# Fitting a minibinder to a gamma-glutamylcyclotransferase family protein

Our target was a gamma-glutamylcyclotransferase family protein from an unclassified Rhizorhapis, possibly a single domain of the full protein. Its site consisted of two helical stretches and an adjoining loop, which a 63-residue minibinder faced with two helices of its own. Every structure and binding outcome here was computed, and none was measured.

The target sequence: MTDPDLLFVYGSLRRSSDHPMAATLASGADYVGTATTQGALYRIDWYPGLVRTDDPGSVVNGDLFHLHSPENLLPLLDDYEECTNRFPQPHEYRREVTMVRCNGMNLSAWAYYYNHPVTSDMTLIWHNV

The starting binder: MKEEREKKIKKLINKMGIIVKMIAFVYEQLKNNPDKKEKLIQLIEVLFKYLIEEFEELIKLLQ

Computed backbone of the complex, before any changes:
């Protein structure tokens, strides 16, 4: 399996975000549409974190982008998410391939997963839109 | 407290570096997409404004 050229985003990189990295992403990608992935979304302080879960009915809403040049954009996004070798381990996020549902199709995409144990301070976000 | 200020300074410098990389990336999109030139120049202007804001915060922390 080759690495995907799709990226699933659920937080500050979503299309509605005012963050400058979201605009930078959009400048080098095509918006595919809204998408879902199987998983759970937790509030970590003031920002969301995606985690894997065994509950097949647990889904997270997000946006799907097709990256024009993954080799040029993904390293920049990794720096933005602080998951490169420049940052102390364990990193708060890690980038993994996941399955997403978009436009009636199942597709492989990159996503940033929260990389620490979920604690009782964190609350489940049921209905992200 | 000196250690906490130093952590803030290092984070700001790192954030400025990331903004410079964003500008470089958008410049490559400008070269490859001349039909989007006006929009991409506007994005570079926005990114540069954010860089200046971070620089101003850095100067405050150094005082």

A script chose the edits. Each mutant was built from, and compared with, the best design so far, which I'll call the reference.

## The middle of the first helix

We began with binder Phe25 to Asp. The phenylalanine ring lay among the target's Thr24, Gly28, Asn72, Leu73 and Leu76, spanning both helical stretches. Predicted binding under this edit was severely impaired, and the starting design remained the reference. The mutant could not be placed reliably on the target. A short, charged side chain probably could neither cover that largely nonpolar patch nor give up its water cheaply.

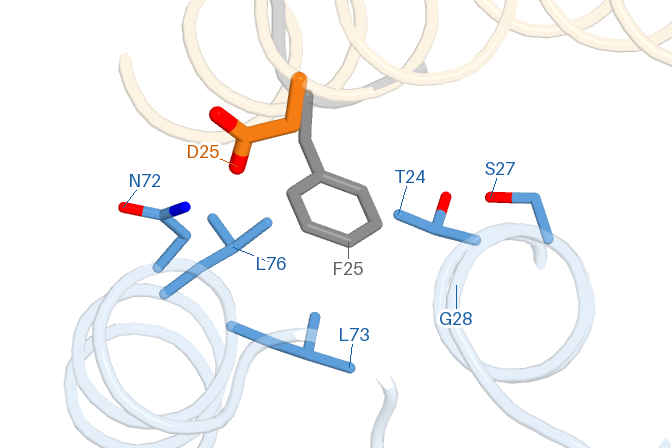
Binder Phe25 to Asp, laid onto the earlier pose near target Thr24, Leu73 and Leu76, with the old side chain gray, the new one orange and target residues blue. Dashes in these pictures mark polar contacts in a single prediction; a bond that most other predictions lack is treated as absent in the text.

The next mutant combined binder Lys21 to Asn with Met22 to Tyr. The lysine had touched target Leu76 and formed a salt bridge with Asp79, though it also sat near the like charge of Arg86. The methionine had rested against target Met21, Thr24 and Leu76. Here the edits sharply lowered predicted binding, and no dependable pose emerged. Losing the salt bridge or crowding in a rigid ring could each have hurt, but we could not separate them.

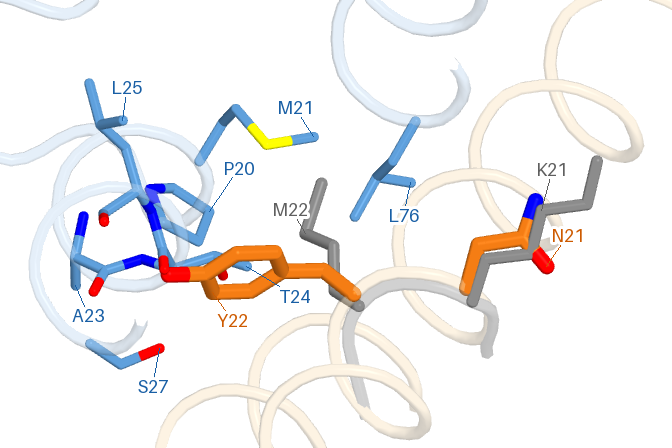
Binder Lys21 to Asn and Met22 to Tyr, laid onto the earlier pose near target Met21, Thr24 and Leu76.

Then came binder Phe25 to Gln, replacing the ring between target Thr24 and the two leucines. After this edit, the binder showed a large loss in computed affinity relative to the reference. Its position on the target was uncertain. Glutamine is longer than aspartate and uncharged, so removing the charge was apparently not enough to make a polar group acceptable there.

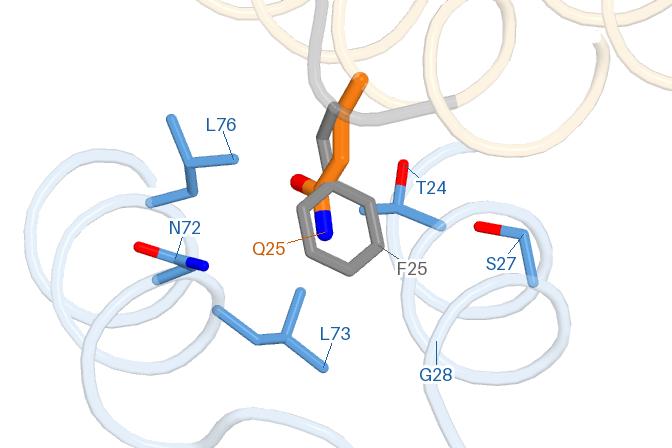
Binder Phe25 to Gln, with target Thr24, Gly28, Leu73 and Leu76.

Binder Lys21 to Ile was paired with Met22 to Lys, replacing the partners of target Asp79 and target Met21, respectively. All told, this mutant was predicted to bind far more weakly, and it found no trustworthy pose. The pair in effect moved a positive charge from beside an acid to a mostly nonpolar surface, a plausible double cost, although neither edit was tested alone.

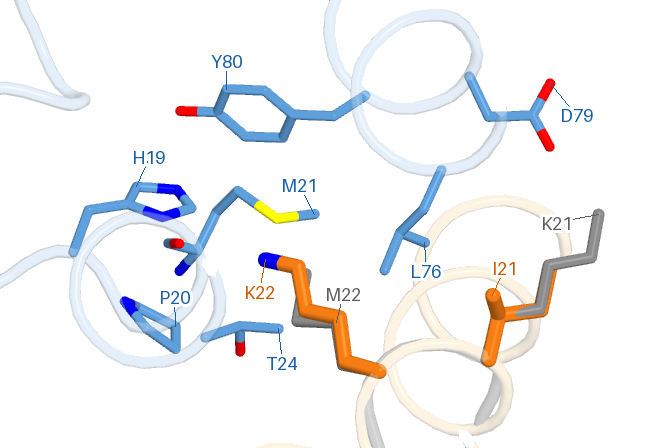
Binder Lys21 to Ile and Met22 to Lys, laid onto the earlier pose near target Met21, Thr24, Leu76 and Asp79.

Binder Phe25 to Trp offered a larger aromatic group to the patch around target Gly28 and Leu73. The computed verdict was a greatly impaired binder. With no reliable pose, I can only suggest that the double ring fitted poorly, and that shape mattered as well as hydrophobicity.

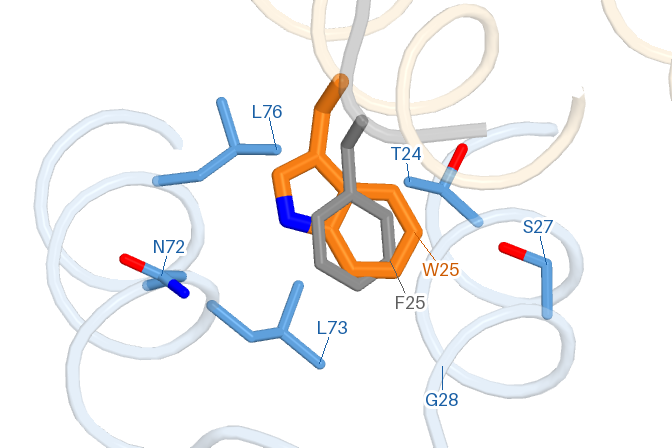
Binder Phe25 to Trp, with target Thr24, Gly28, Asn72, Leu73 and Leu76.

## The second helix and its neighbours on the first

On the binder's second helix, Tyr50 to Glu replaced a ring that leaned on target Pro20. This edit was predicted to be beneficial for binding, and the mutant became the reference. Glutamate still touched Pro20 and gained no new partner, so the contacts did not explain the improvement. Perhaps a helix-friendly, well-solvated residue suited this peripheral position.

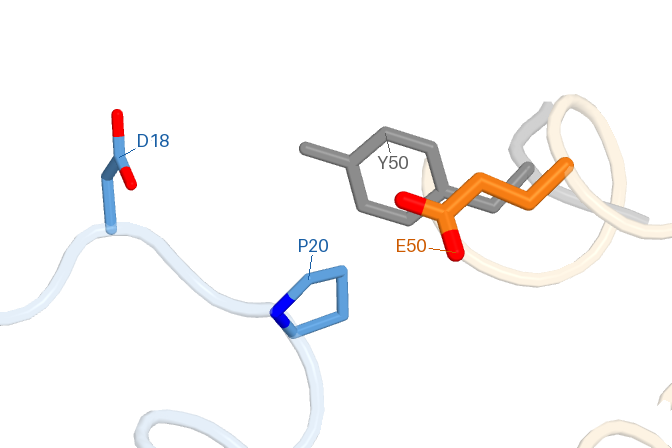
Binder Tyr50 to Glu, with target Asp18 and Pro20.

With Glu50 in place, the next mutant joined binder Ile18 to Ala with Phe25 to Leu. In the starting complex the isoleucine had touched target Asp79, while the ring spanned the patch from Thr24 to Leu76. Modelled binding under these edits was badly impaired, and the pose was left unresolved. Both edits trimmed nonpolar bulk, which may have left too little surface to hold the helix down; their shares were unknown.

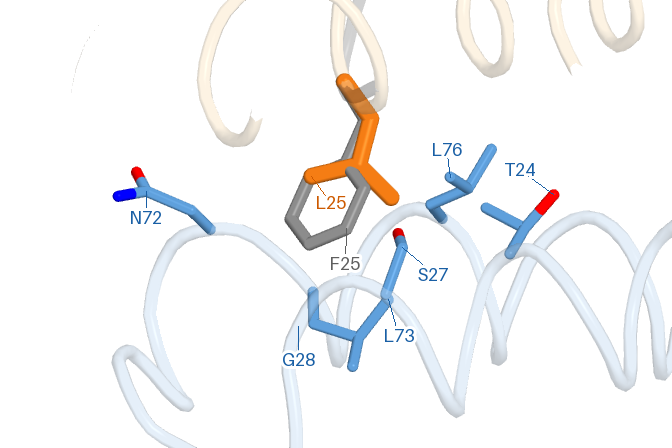
Binder Phe25 to Leu, from the mutant also carrying Ile18 to Ala, laid onto the earlier pose near target Thr24, Leu73 and Leu76.

Binder Leu47 to His changed a residue that only grazed target Pro20 and Thr24. Here the edit lowered predicted binding. The histidine did settle against Pro20 and hydrogen-bond to Thr24, and binder Met22, Leu43 and Val46 picked up contacts. But Met22 lost target Pro20 and Thr24, and binder Phe25 lost target Asn72. The new hydrogen bond seemingly did not pay for rearranging the surrounding packing.

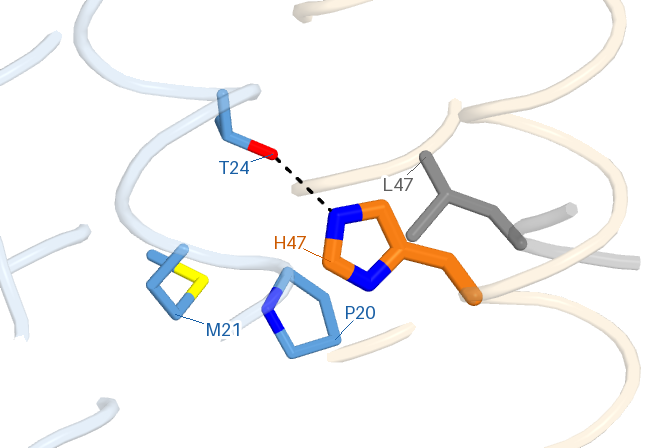
Binder Leu47 to His, with target Pro20, Met21 and Thr24.

Binder Phe25 to Leu then appeared alongside Leu40 to Trp. The ring had covered the patch around target Leu73, whereas Leu40 merely brushed target Ser27. After these edits, the binder showed a steep drop in expected affinity, with no credible pose. Leucine at 25 was now common to two large predicted losses, which made it a suspect, though the bulky tryptophan could also have been responsible.

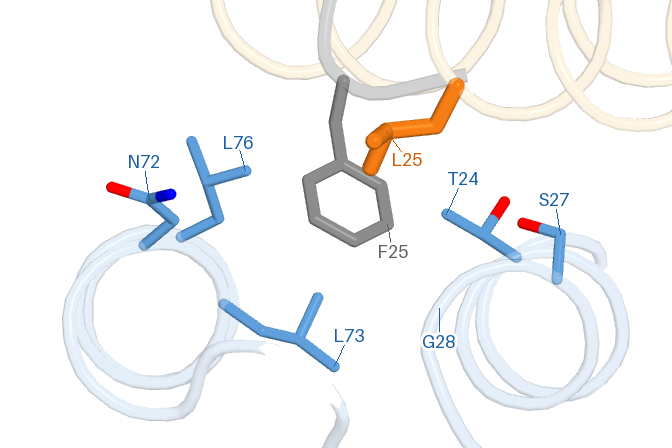
Binder Phe25 to Leu, from the mutant also carrying Leu40 to Trp, with target Thr24, Gly28, Leu73 and Leu76.

## Facing the target's loop

Earlier along the first helix, binder Asn14 to Leu came together with Gly17 to Glu. In the reference, the asparagine touched target Phe87, and the glycine had no lasting partner. All told, the mutant was predicted to bind more strongly, and both edits were carried forward in the new reference. Leu14 lay against target Arg86 and Phe87, while Glu17 formed a salt bridge with Arg86. That looked like a good match: nonpolar carbon for the ring and the arginine's stem, and an acid for its tip. Both new residues also favor helices, and the credit belonged to the pair.

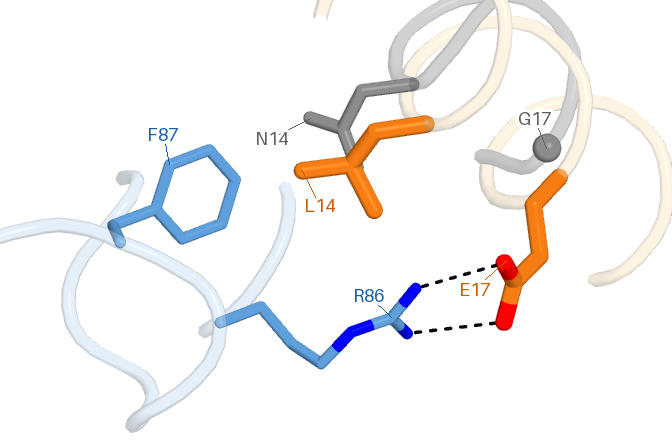
Binder Asn14 to Leu and Gly17 to Glu, with target Arg86 and Phe87.

Binder Leu14 to Gly then removed the side chain lying against target Arg86 and Phe87. The verdict, as modelled, was an impaired binder, so leucine stayed. Glycine kept no persistent contact with the target. This supported a role for the leucine, although glycine may also have loosened the helix.

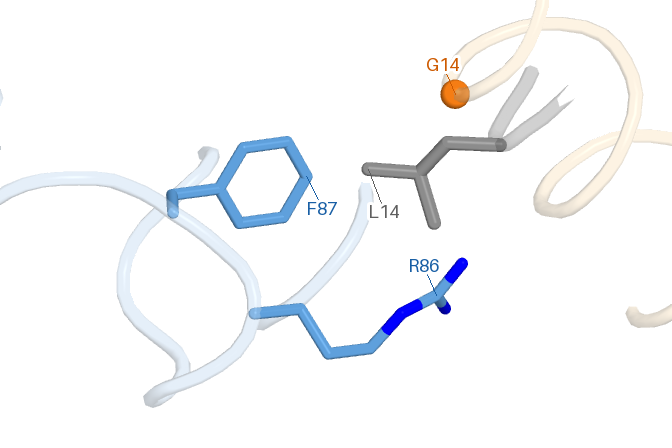
Binder Leu14 to Gly, with target Arg86 and Phe87.

## Across the target's helical surface

Binder Phe25 to Val put a small, branched group where the ring met target Thr24, Gly28, Asn72, Leu73 and Leu76. It was predicted to be detrimental to binding, though less drastically than the earlier edits there. Valine reached only Thr24 and Leu73, while binder Lys21 gained a contact with target Leu76. It probably covered too little of the patch. The milder loss need not have meant that valine beat leucine, since this reference had better predicted binding to begin with.

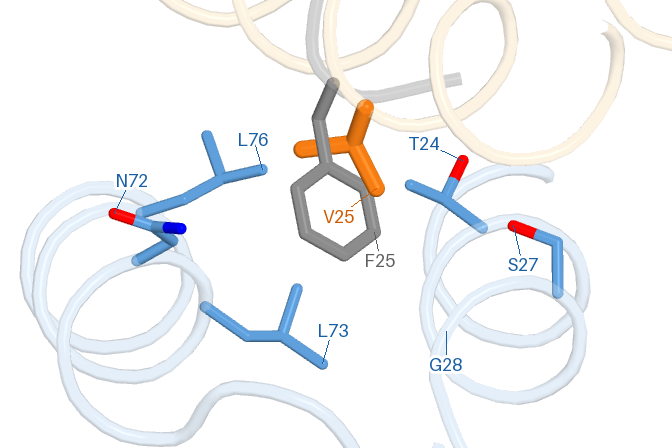
Binder Phe25 to Val, with target Thr24, Gly28, Leu73 and Leu76.

Next, binder Gln29 to Asn was combined with Leu47 to Met. The glutamine rested on target Ser27 and Gly28, and the leucine lightly touched target Pro20 and Thr24. Computed binding under these edits was impaired. Asn29 hydrogen-bonded to Ser27, including its backbone, but no longer reached Gly28, and Met47 remained a glancing contact. Binder Leu43 gained target Pro20, while binder Met22 lost target Thr24. Again, added hydrogen bonds may not have offset altered packing, but neither edit could be singled out.

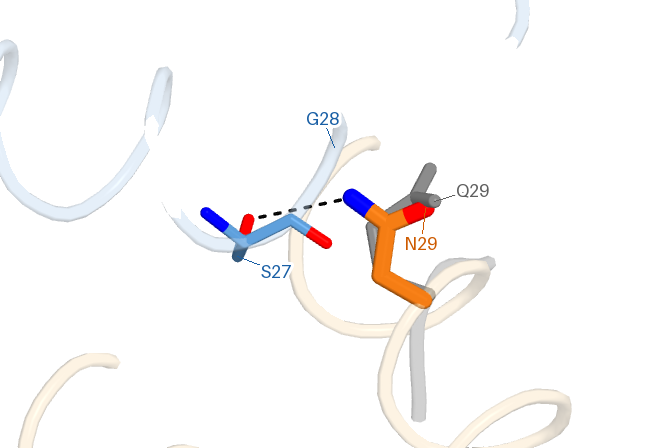
Binder Gln29 to Asn, from the mutant also carrying Leu47 to Met, with target Ser27 and Gly28.

Binder Phe25 to Trp was tried on this newer reference, where the ring still spanned target Thr24 through to Leu76. Here the edit greatly lowered predicted binding. This time there was a pose: tryptophan touched Thr24, Gly28, Leu73 and Leu76 but missed Asn72, and binder Val26 lost target Thr24. Such modest changes hardly explained the size of the loss, though an oversized ring might have wedged the surfaces apart.

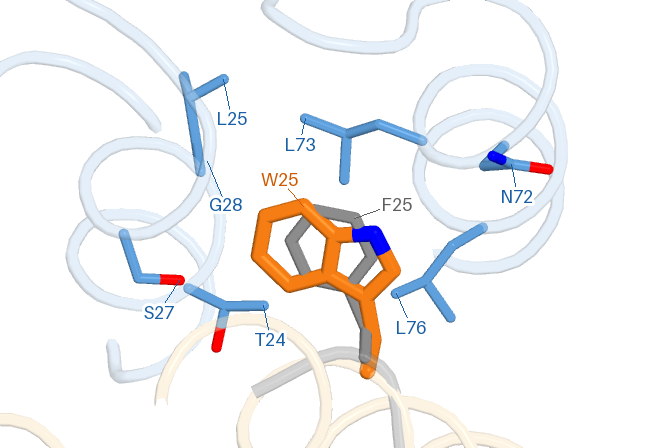
Binder Phe25 to Trp, with target Thr24, Leu25, Gly28, Leu73 and Leu76.

Binder Phe25 to Glu brought an acid to the ring's place beside target Leu73 and Leu76. After this edit, the binder showed a large loss in modelled affinity. Glutamate touched only target Thr24 and Leu73, just as valine had, yet fared worse. That pointed to the added cost of burying an unpaired charge.

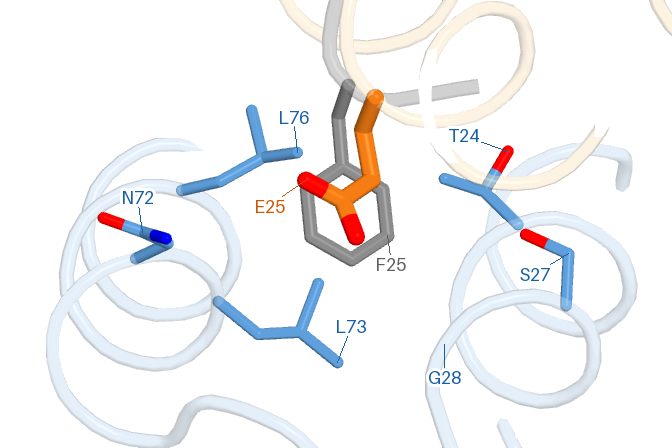
Binder Phe25 to Glu, with target Thr24, Gly28, Leu73 and Leu76.

Binder Met22 to Ile changed a flexible side chain that touched target Pro20, Met21, Thr24 and Leu76. All told, this mutant was predicted to bind more strongly, and it became the reference. Isoleucine kept only Met21 and Thr24, but binder Ile18, Lys21 and Leu43 gained target Phe87, Leu76 and Pro20, respectively. Binder Lys21 lost its salt bridge to target Asp79, and binder Val26 lost target Thr24. A compact, less flexible side chain may have let its neighbours settle closer.

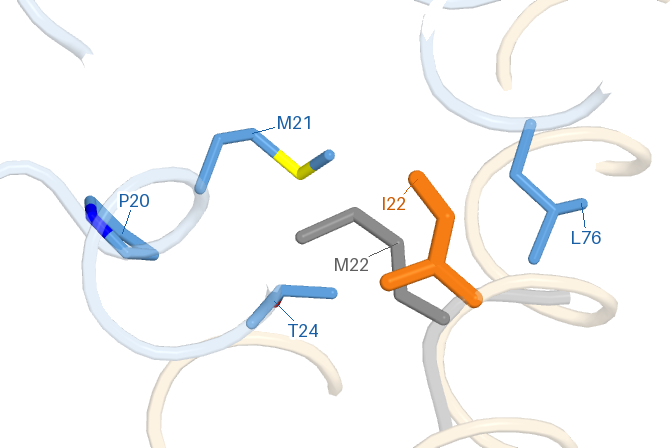
Binder Met22 to Ile, with target Pro20, Met21, Thr24 and Leu76.

## What this target wants

That mutant was the best overall, carrying Asn14 to Leu, Gly17 to Glu, Met22 to Ile and Tyr50 to Glu. Its predicted binding was far better than the starting design's, and its interface was modelled with confidence.

The final binder: MKEEREKKIKKLILKMEIIVKIIAFVYEQLKNNPDKKEKLIQLIEVLFKELIEEFEELIKLLQ

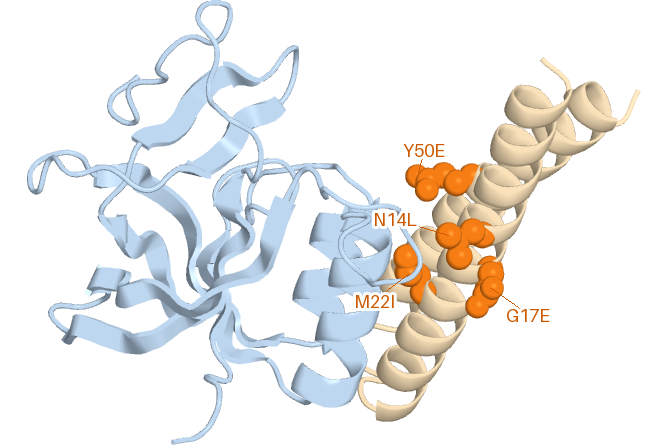
The whole final complex, with the target pale blue, the binder pale orange and side chains that differ from the start as orange spheres.

The predictions favored phenylalanine at binder position 25, against target Thr24, Gly28, Leu73 and Leu76, and a compact hydrophobe, isoleucine, at 22, against target Met21 and Thr24. At the target's loop, they favored binder Leu14 and Glu17 together around Arg86 and Phe87. Binder Ile18 also touched target Phe87 and Asp79, and binder Lys11, never edited, formed a salt bridge with target Glu82. Binder Lys21 and Gln29 rested on target Leu76 and Ser27, although the lysine's original salt bridge appeared dispensable. On the second helix, binder Leu43 and Val46 supplied nonpolar cover for target Pro20, with leucine preferred at 47 and glutamate at 50.

The predictions argued against polar, charged, smaller or larger replacements at binder position 25, against glycine at 14, and against accepting a new hydrogen bond at the expense of nearby packing.